Mutating a minibinder against D,D-heptose 1,7-bisphosphate phosphatase

The target was D,D-heptose 1,7-bisphosphate phosphatase from Planctomycetota.

Target sequence: MTHRQQQAAFLDRDGTVIEDAGYLATLDDIRFLPGAILAIKRLNDAGFLVVIATNQSGVARGYFSESFVLDVHEAMNRQLRSHGAHFDGLYYCPHHVDGSVAEYSRPCECRKPKTGMFQLATRLLGPFSQPSYMFGDRESDMEFARSADLRPCFIGSHRPEIGDVFCHAASLADAVDFVFTAR

Starting binder: MISLEEFVEIVKKGIEENNELFLEVPEEEFKEWAKELYNILVEEGSEAVKSEEFKKELRVFMYRVANGDFEYAFKKQKKLLKYLFKKVKEAEK

The two are predicted to dock like this:
Amino acid sequence: MTHRQQQAAFLDRDGTVIEDAGYLATLDDIRFLPGAILAIKRLNDAGFLVVIATNQSGVARGYFSESFVLDVHEAMNRQLRSHGAHFDGLYYCPHHVDGSVAEYSRPCECRKPKTGMFQLATRLLGPFSQPSYMFGDRESDMEFARSADLRPCFIGSHRPEIGDVFCHAASLADAVDFVFTAR
Amino acid sequence: MISLEEFVEIVKKGIEENNELFLEVPEEEFKEWAKELYNILVEEGSEAVKSEEFKKELRVFMYRVANGDFEYAFKKQKKLLKYLFKKVKEAEK
């Protein structure tokens, strides 16, 4: 049986897939953005590997544990699966140099825009066929995309001054629709 | 068949003598070490391995192994090994 390399869709979490609650600290505050679950299902059905890559400096700041980050990702994946969708990889960076928890308050290679999470995902799930995409609502996501040779897709009603992107849309759903129609 | 003490000592020596060696260990071999550590902590555990703090650290370790983050998994197992060494020393008395 032959194996084909798959395209990847890297997604930021907060402000892209779920509402940005600041430092999300309870599972009851998980709110999928409108159309996000369907957009992920469309990516799944089209054969994309769907990978979360999120900066979670709340761990370094002592607001929650890494275990809690895993709880959030499990809850999100459970809700996706109840709608026939799923994530193929879930990566987070718990570090921030300005944090208060010594274990996490140090330089790292995983905090976006550095590409450590992309490199880990590639090692386990890749190599990925081109083109592959990064969807995010911050400048650091677009820089991450360029450094990893992913097409940058910016999510937001207003575009920051960050250089060229492949796609700018108000939501993940609109950005995914653009990707499928621009083929 | 290796004992709990032998497994802990092998991993401890690898960490203390050459972290670079653990980073160069083939992925499958490191997965087997992580699986053995998990089995020791869960299946041969005492009331001490049931602490919520220890369970949280073990869960993060297994997540890192499952997602191929072996450098971070290796660093994270330090807490787990300290706990195992304490348990082994208590059993010797």

All structures and changes in binding described here were computed, and none was checked by measurement.

The first round mutated the binder's Asp69 to Asn and Gln77 to Phe, and predicted binding fell sharply. Asp69, in a loop, had rested against the target's Leu120, while Gln77, in helix 5, had no steady contact. The variant could not be placed reliably on the target, and neither mutation could be blamed individually. The starting design remained the template, the best design so far.

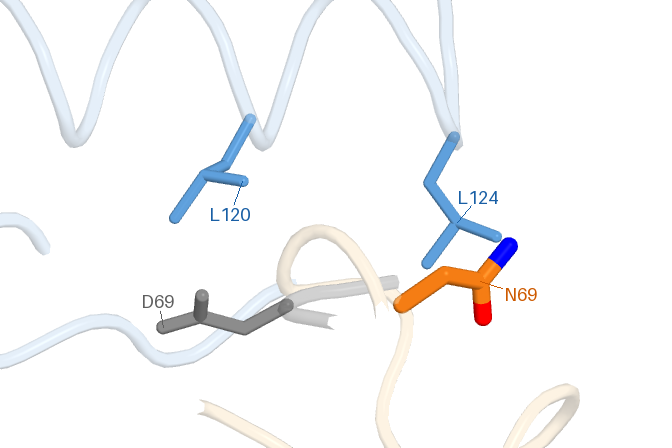
Asp69 to Asn, laid onto the earlier pose near the target's Leu120 and Leu124, with the old side chain gray, the new one orange and target residues blue. Only one of the repeated predictions is pictured each time, with dashes for its possible hydrogen bonds; the description keeps to bonds found in a majority of the models.

Round two combined Lys50 to Leu, Arg59 to Lys and Phe70 to Thr, and the computed verdict was a poorer binder. Arg59, in helix 4, had hydrogen-bonded to the target's Ser67, lain against its Leu70 and formed salt bridges with its Asp71 and Glu74. Phe70 had touched the target's Arg123, whereas Lys50 was outside the interface. With no dependable pose, the three effects could not be separated.

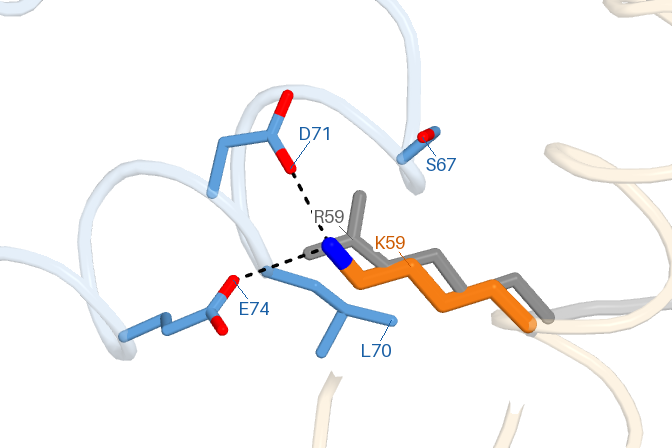
Arg59 to Lys, with the target's Ser67, Leu70, Asp71 and Glu74.

Arg59 to Phe, alone in round three, produced weaker predicted binding. The placement was again uncertain, but a phenyl ring can make neither salt bridges nor conventional hydrogen bonds, so the target's Asp71 and Glu74 presumably lost their partner.

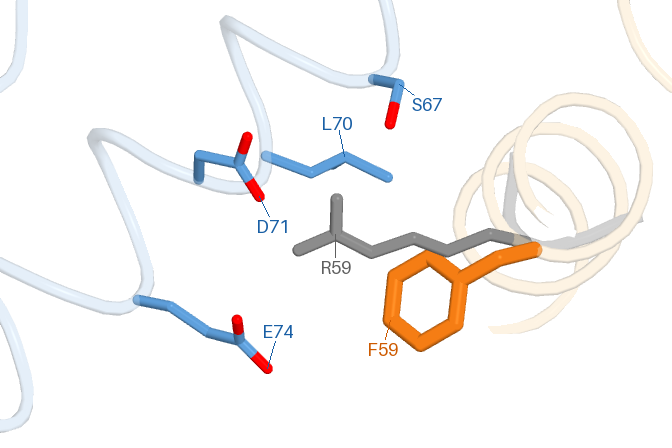
Arg59 to Phe, laid onto the earlier pose beside the target's Ser67, Leu70, Asp71 and Glu74.

With Glu36 to Lys and Arg59 to Lys in round four, modelled affinity roughly held. Lys59 gave up the hydrogen bonds to the target's Ser67 but kept the salt bridges and the contact with its Leu70, suggesting that charge mattered more than arginine's particular shape. Position 36 had no steady contact before or after. The template stayed unchanged.

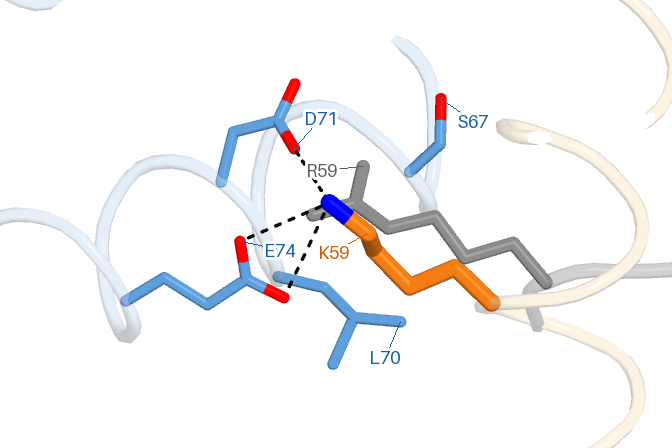
Arg59 to Lys, beside the target's Ser67, Leu70, Asp71 and Glu74.

Round five, Arg59 to Lys with Asn67 to Glu, was predicted to enhance affinity. In the binder's loop, Asn67 had leaned on the target's Tyr91, and Glu67 instead formed a salt bridge with its Arg123. Lys59 held on to the target's Leu70 and Asp71. The pose shifted, bringing the binder's Phe70 onto the target's Leu90 and the binder's Glu71 into a hydrogen bond with its Asn77, while the binder's Tyr72 and Lys76 let go of the target's Glu66 and Glu103, respectively. The new charge pair was a plausible source of the gain, though Glu67 was never tried alone. Both mutations entered the template.

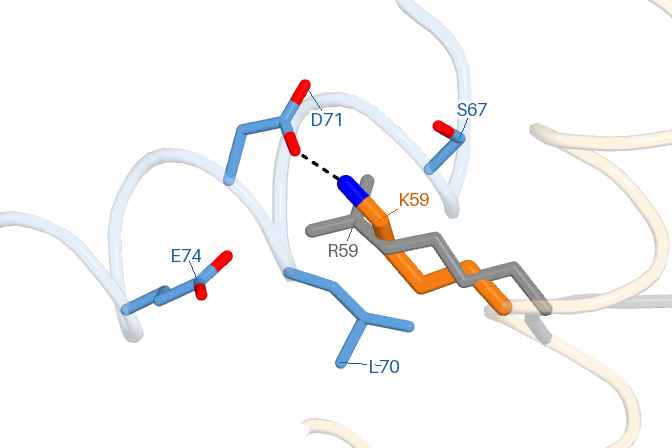
Arg59 to Lys, shown with the target's Ser67, Leu70, Asp71 and Glu74.

For Lys59 to Leu, Glu71 to Lys and Phe74 to Ala, round six computed much weaker binding. The binder's Glu71 had been paired with the target's Arg81, and its Phe74 had lain across the target's Leu70 and Glu74. No reliable pose emerged. Removing the charge at 59, reversing that at 71 and deleting the ring at 74 could each have contributed.

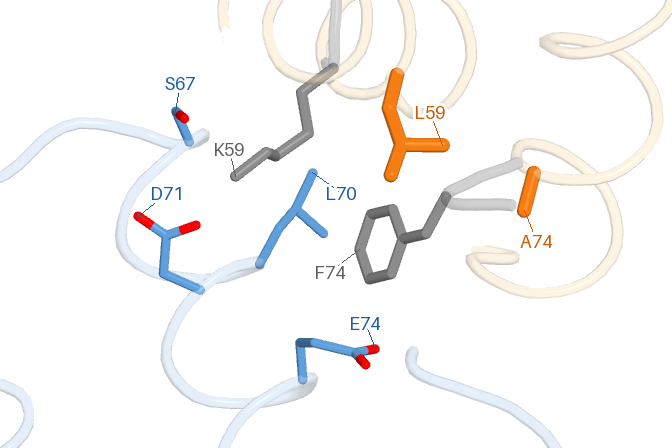
Lys59 to Leu and Phe74 to Ala, with the target's Ser67, Leu70, Asp71 and Glu74.

After Asp69 to Asn, Glu71 to Trp and Phe74 to Tyr in round seven, predicted binding moved steeply downward. Trp71 still touched the target's Arg81 but lost the salt bridge and the hydrogen bond to its Asn77. Tyr74 kept the target's Glu74 but not its Leu70, while Asn69 stayed against its Leu124 as Asp69 had. The lost contacts made the two helix 5 mutations the likelier culprits.

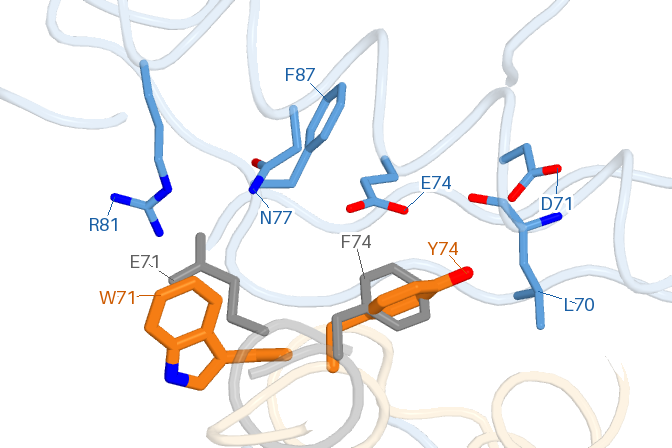
Glu71 to Trp and Phe74 to Tyr, with the target's Leu70, Asp71, Glu74, Asn77, Arg81 and Phe87.

Round eight paired Lys59 to Tyr with Glu71 to Gln, and the modelled verdict was a badly impaired binder. It could not be positioned with confidence. Both replacements can hydrogen-bond but are neutral, so the salt bridges to the target's Asp71 and Arg81 were probably what it missed.

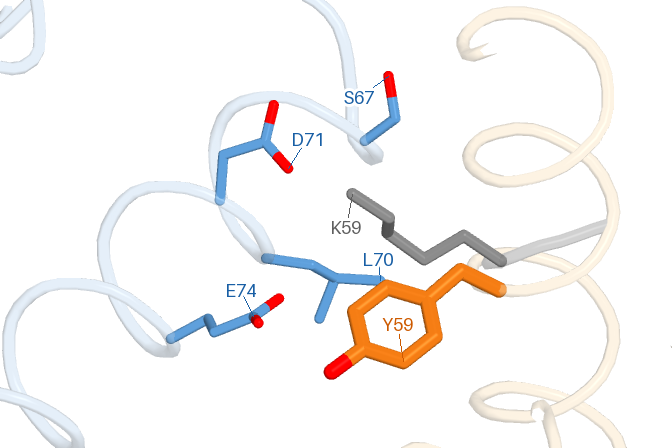
Lys59 to Tyr, with the target's Ser67, Leu70, Asp71 and Glu74.

Tyr63 to Phe and Glu67 to Lys, in round nine, gave far weaker predicted binding. Tyr63, in helix 4, had nestled against the target's Leu70 and Tyr92 and hydrogen-bonded to the backbone of its Leu90. Phenylalanine lacks the hydroxyl for that bond, and Lys67 would bring a like charge toward the target's Arg123. Either might explain the result, but the pose was too uncertain to tell.

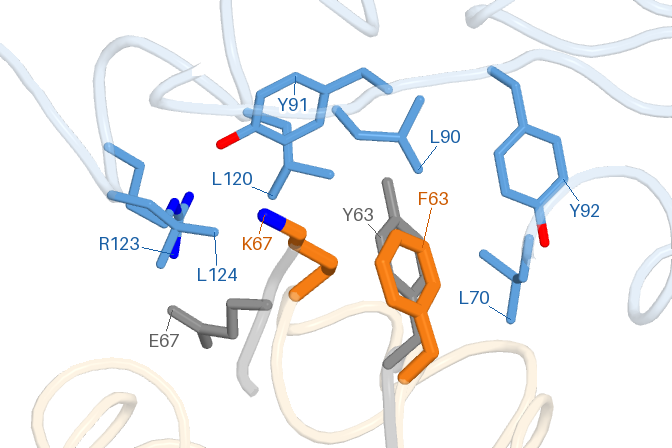
Tyr63 to Phe and Glu67 to Lys, with target residues including Leu70, Leu90, Tyr92 and Arg123.

As a result of Asp69 to Asn alone, in round ten, computed affinity increased. Asn69 only grazed the target's Leu124, where Asp69 had sat against it, and the binder's Phe70 gained a contact with the target's Asp88. A neutral amide may be easier than a carboxylate to accommodate beside a leucine. The earlier losses involving Asn69 thus probably reflected its companion mutations or, in round one, the different template. It was carried forward.

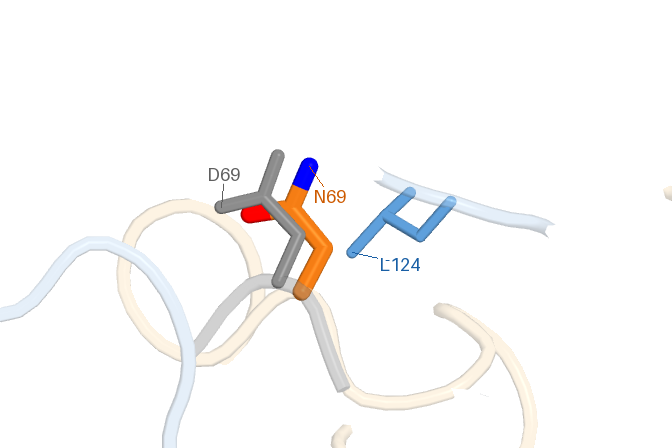
Asp69 to Asn, with the target's Leu124.

Round eleven, Glu36 to Leu, Arg64 to Ile and Asn69 to Leu, was predicted to lower affinity greatly, and yielded no trustworthy pose. Leu36 removed a like charge near the target's Glu103, which should have been welcome, but Ile64 could not replace Arg64's salt bridge with the target's Glu66. Leu69 may also have suited the binder's loop poorly.

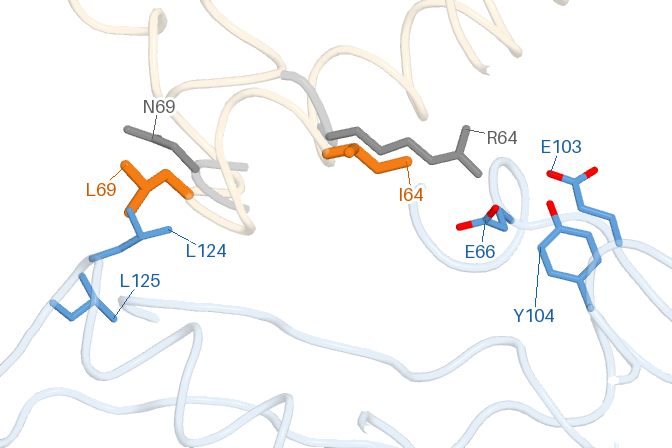
Asn69 to Leu and Arg64 to Ile, with target residues including Glu66, Glu103 and Leu124.

For Leu21 to Tyr, Glu57 to Ala and Lys89 to Leu, round twelve computed tighter binding. These binder positions, in a loop, helix 4 and helix 5 respectively, had no steady target contact before or after, so the contacts did not explain the gain. An effect on the binder's own fold was possible, with no single mutation to credit. All three joined the template.

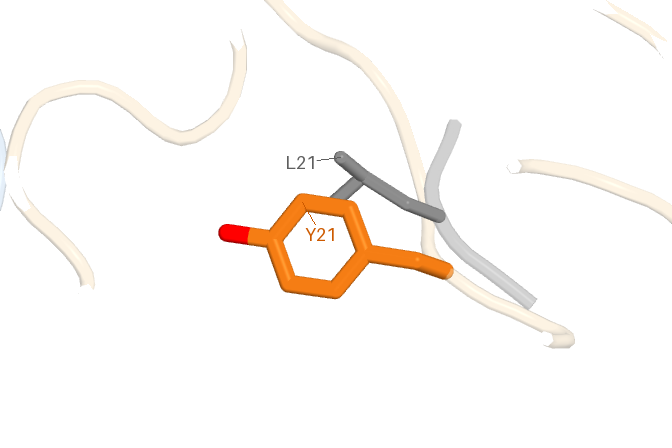
Leu21 to Tyr, with no target residue close enough to draw.

Predicted binding moved downward in round thirteen, after Asn18 to Asp and Phe70 to Thr. Position 18 lay away from the target. Phe70, in helix 5, had spread over the target's Phe87, Asp88, Gly89 and Leu90, of which the smaller threonine reached only Leu90. The binder's Phe74 also lost the target's His73 and Leu90.

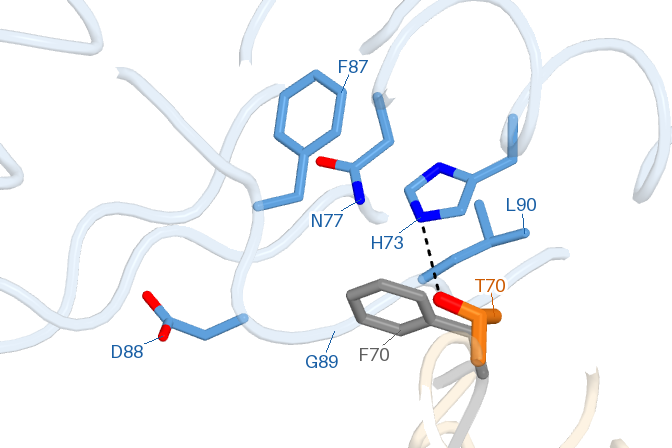
Phe70 to Thr, with the target's His73, Asn77 and Phe87 through Leu90.

Round fourteen isolated Phe70 to Thr, and the computed verdict was a much poorer binder. Thr70 again kept only the target's Leu90, and the binder's Phe74 came away from the target's Leu70 and Leu90. The binder's Tyr63 gained packing against that Leu90, evidently too little to compensate. The ring at 70 seemed both to cover this stretch of target and to help seat Phe74.

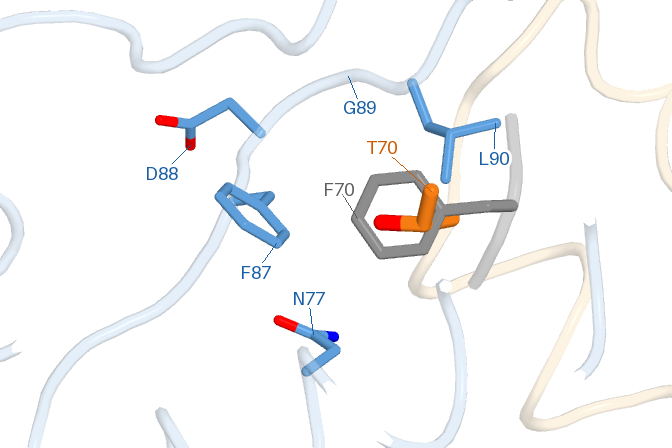
Phe70 to Thr, with the target's Asn77 and Phe87 through Leu90.

Val25 to Ile, Phe70 to Thr and Lys76 to Asn, in round fifteen, produced far weaker modelled binding. Positions 25 and 76 had no steady contact before or after. The losses at the binder's positions 70 and 74 recurred, and a new backbone hydrogen bond between its Gly68 and the target's Leu90 did not offset them.

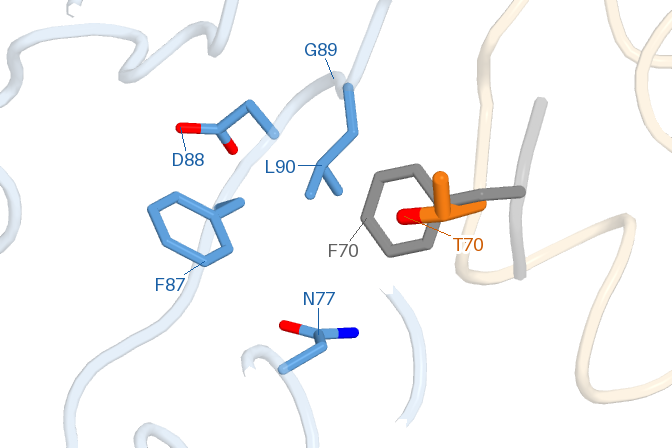
Phe70 to Thr, beside the target's Asn77, Phe87, Asp88, Gly89 and Leu90.

With Lys50 to Leu alone in round sixteen, predicted affinity decreased. Neither side chain, in helix 3, made steady contact with the target, yet the binder's Phe74 lost the target's His73 and Leu90. The effect was presumably indirect.

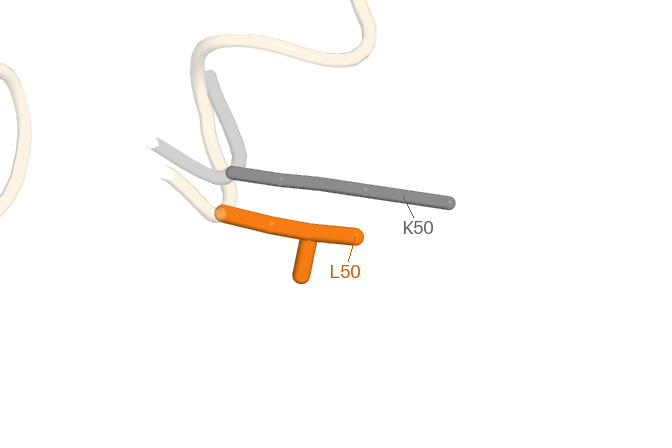
Lys50 to Leu, with no target residue within drawing range.

Round seventeen, Phe7 to Leu with Trp33 to Glu, was predicted to reduce affinity severely. These positions, in helices 1 and 2, had no steady target contact, so the interface offered no explanation. Large aromatics often brace a small protein's core, and replacing them, particularly with a charge, may have disturbed the fold.

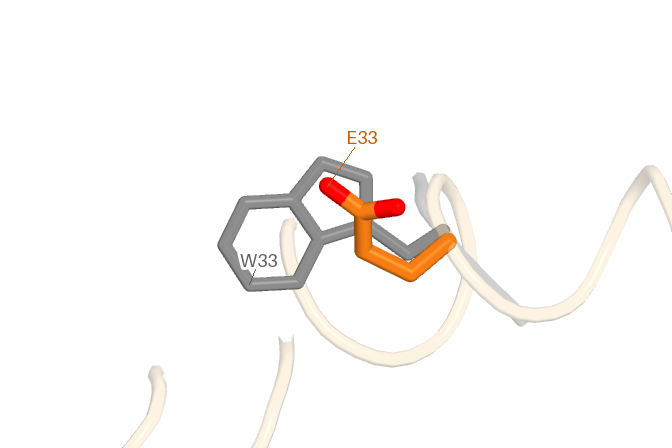
Trp33 to Glu, with no target residue close enough to show.

For Val11 to Ala, round eighteen computed weaker binding. This helix 1 position was also outside the interface, but the binder's Phe74 again slipped off the target's His73 and Leu90. The smaller side chain may have loosened the packing between the binder's helices.

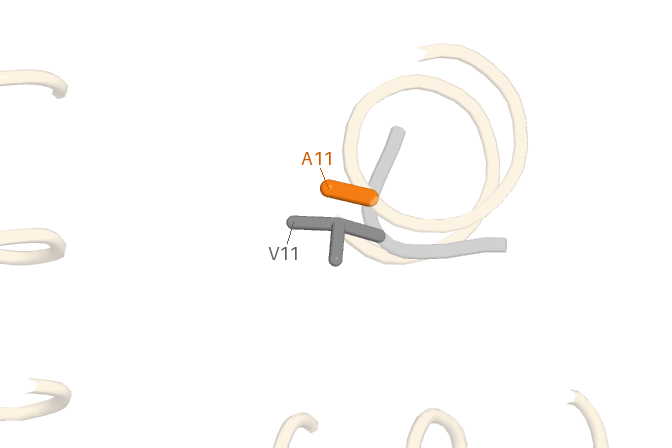
Val11 to Ala, with no target residue near enough to draw.

The best design was therefore the template from round twelve, carrying Leu21 to Tyr, Glu57 to Ala, Arg59 to Lys, Asn67 to Glu, Asp69 to Asn and Lys89 to Leu. It was predicted to bind far better than the start, with a confidently modelled interface.

Final binder: MISLEEFVEIVKKGIEENNEYFLEVPEEEFKEWAKELYNILVEEGSEAVKSEEFKKALKVFMYRVAEGNFEYAFKKQKKLLKYLFKKVLEAEK

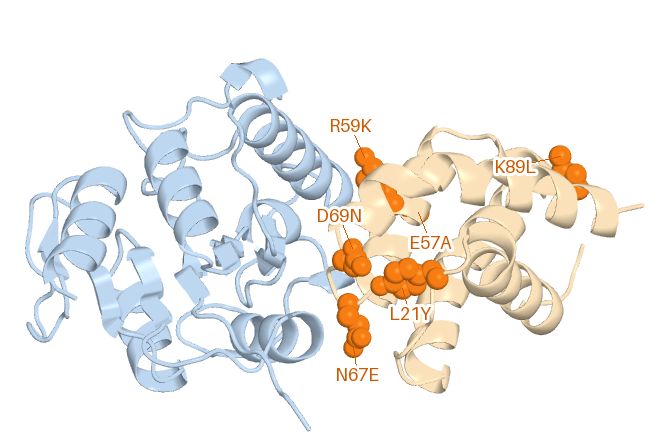
The whole final complex, with the target pale blue, the binder pale orange and side chains that differ from the start as orange spheres.

The predictions favored an aromatic patch flanked by complementary charges, presented by the binder's helices 4 and 5 and the loop between them. The clearest preferences were for Phe70, covering the target's Phe87 through Leu90, and for a positive side chain at 59, Lys or Arg, facing the target's Asp71 and Glu74. Neutral Asn at 69 was preferred to Asp beside the target's Leu124.

On evidence from combined mutations only, the predictions also favored Tyr63, with its hydrogen bond to the target's Leu90 backbone, and Phe74, against the target's Leu70, His73, Glu74 and Leu90. The same held for Arg64 opposite the target's Glu66, Glu67 opposite its Arg123 and Glu71 opposite its Arg81. The binder's Lys56 and Val60 added packing around the target's Ser67 but were never varied. The changes to avoid, by these predictions, were neutralizing or reversing the paired charges, shrinking the interface rings, and trimming hydrophobic residues that probably supported the binder's fold.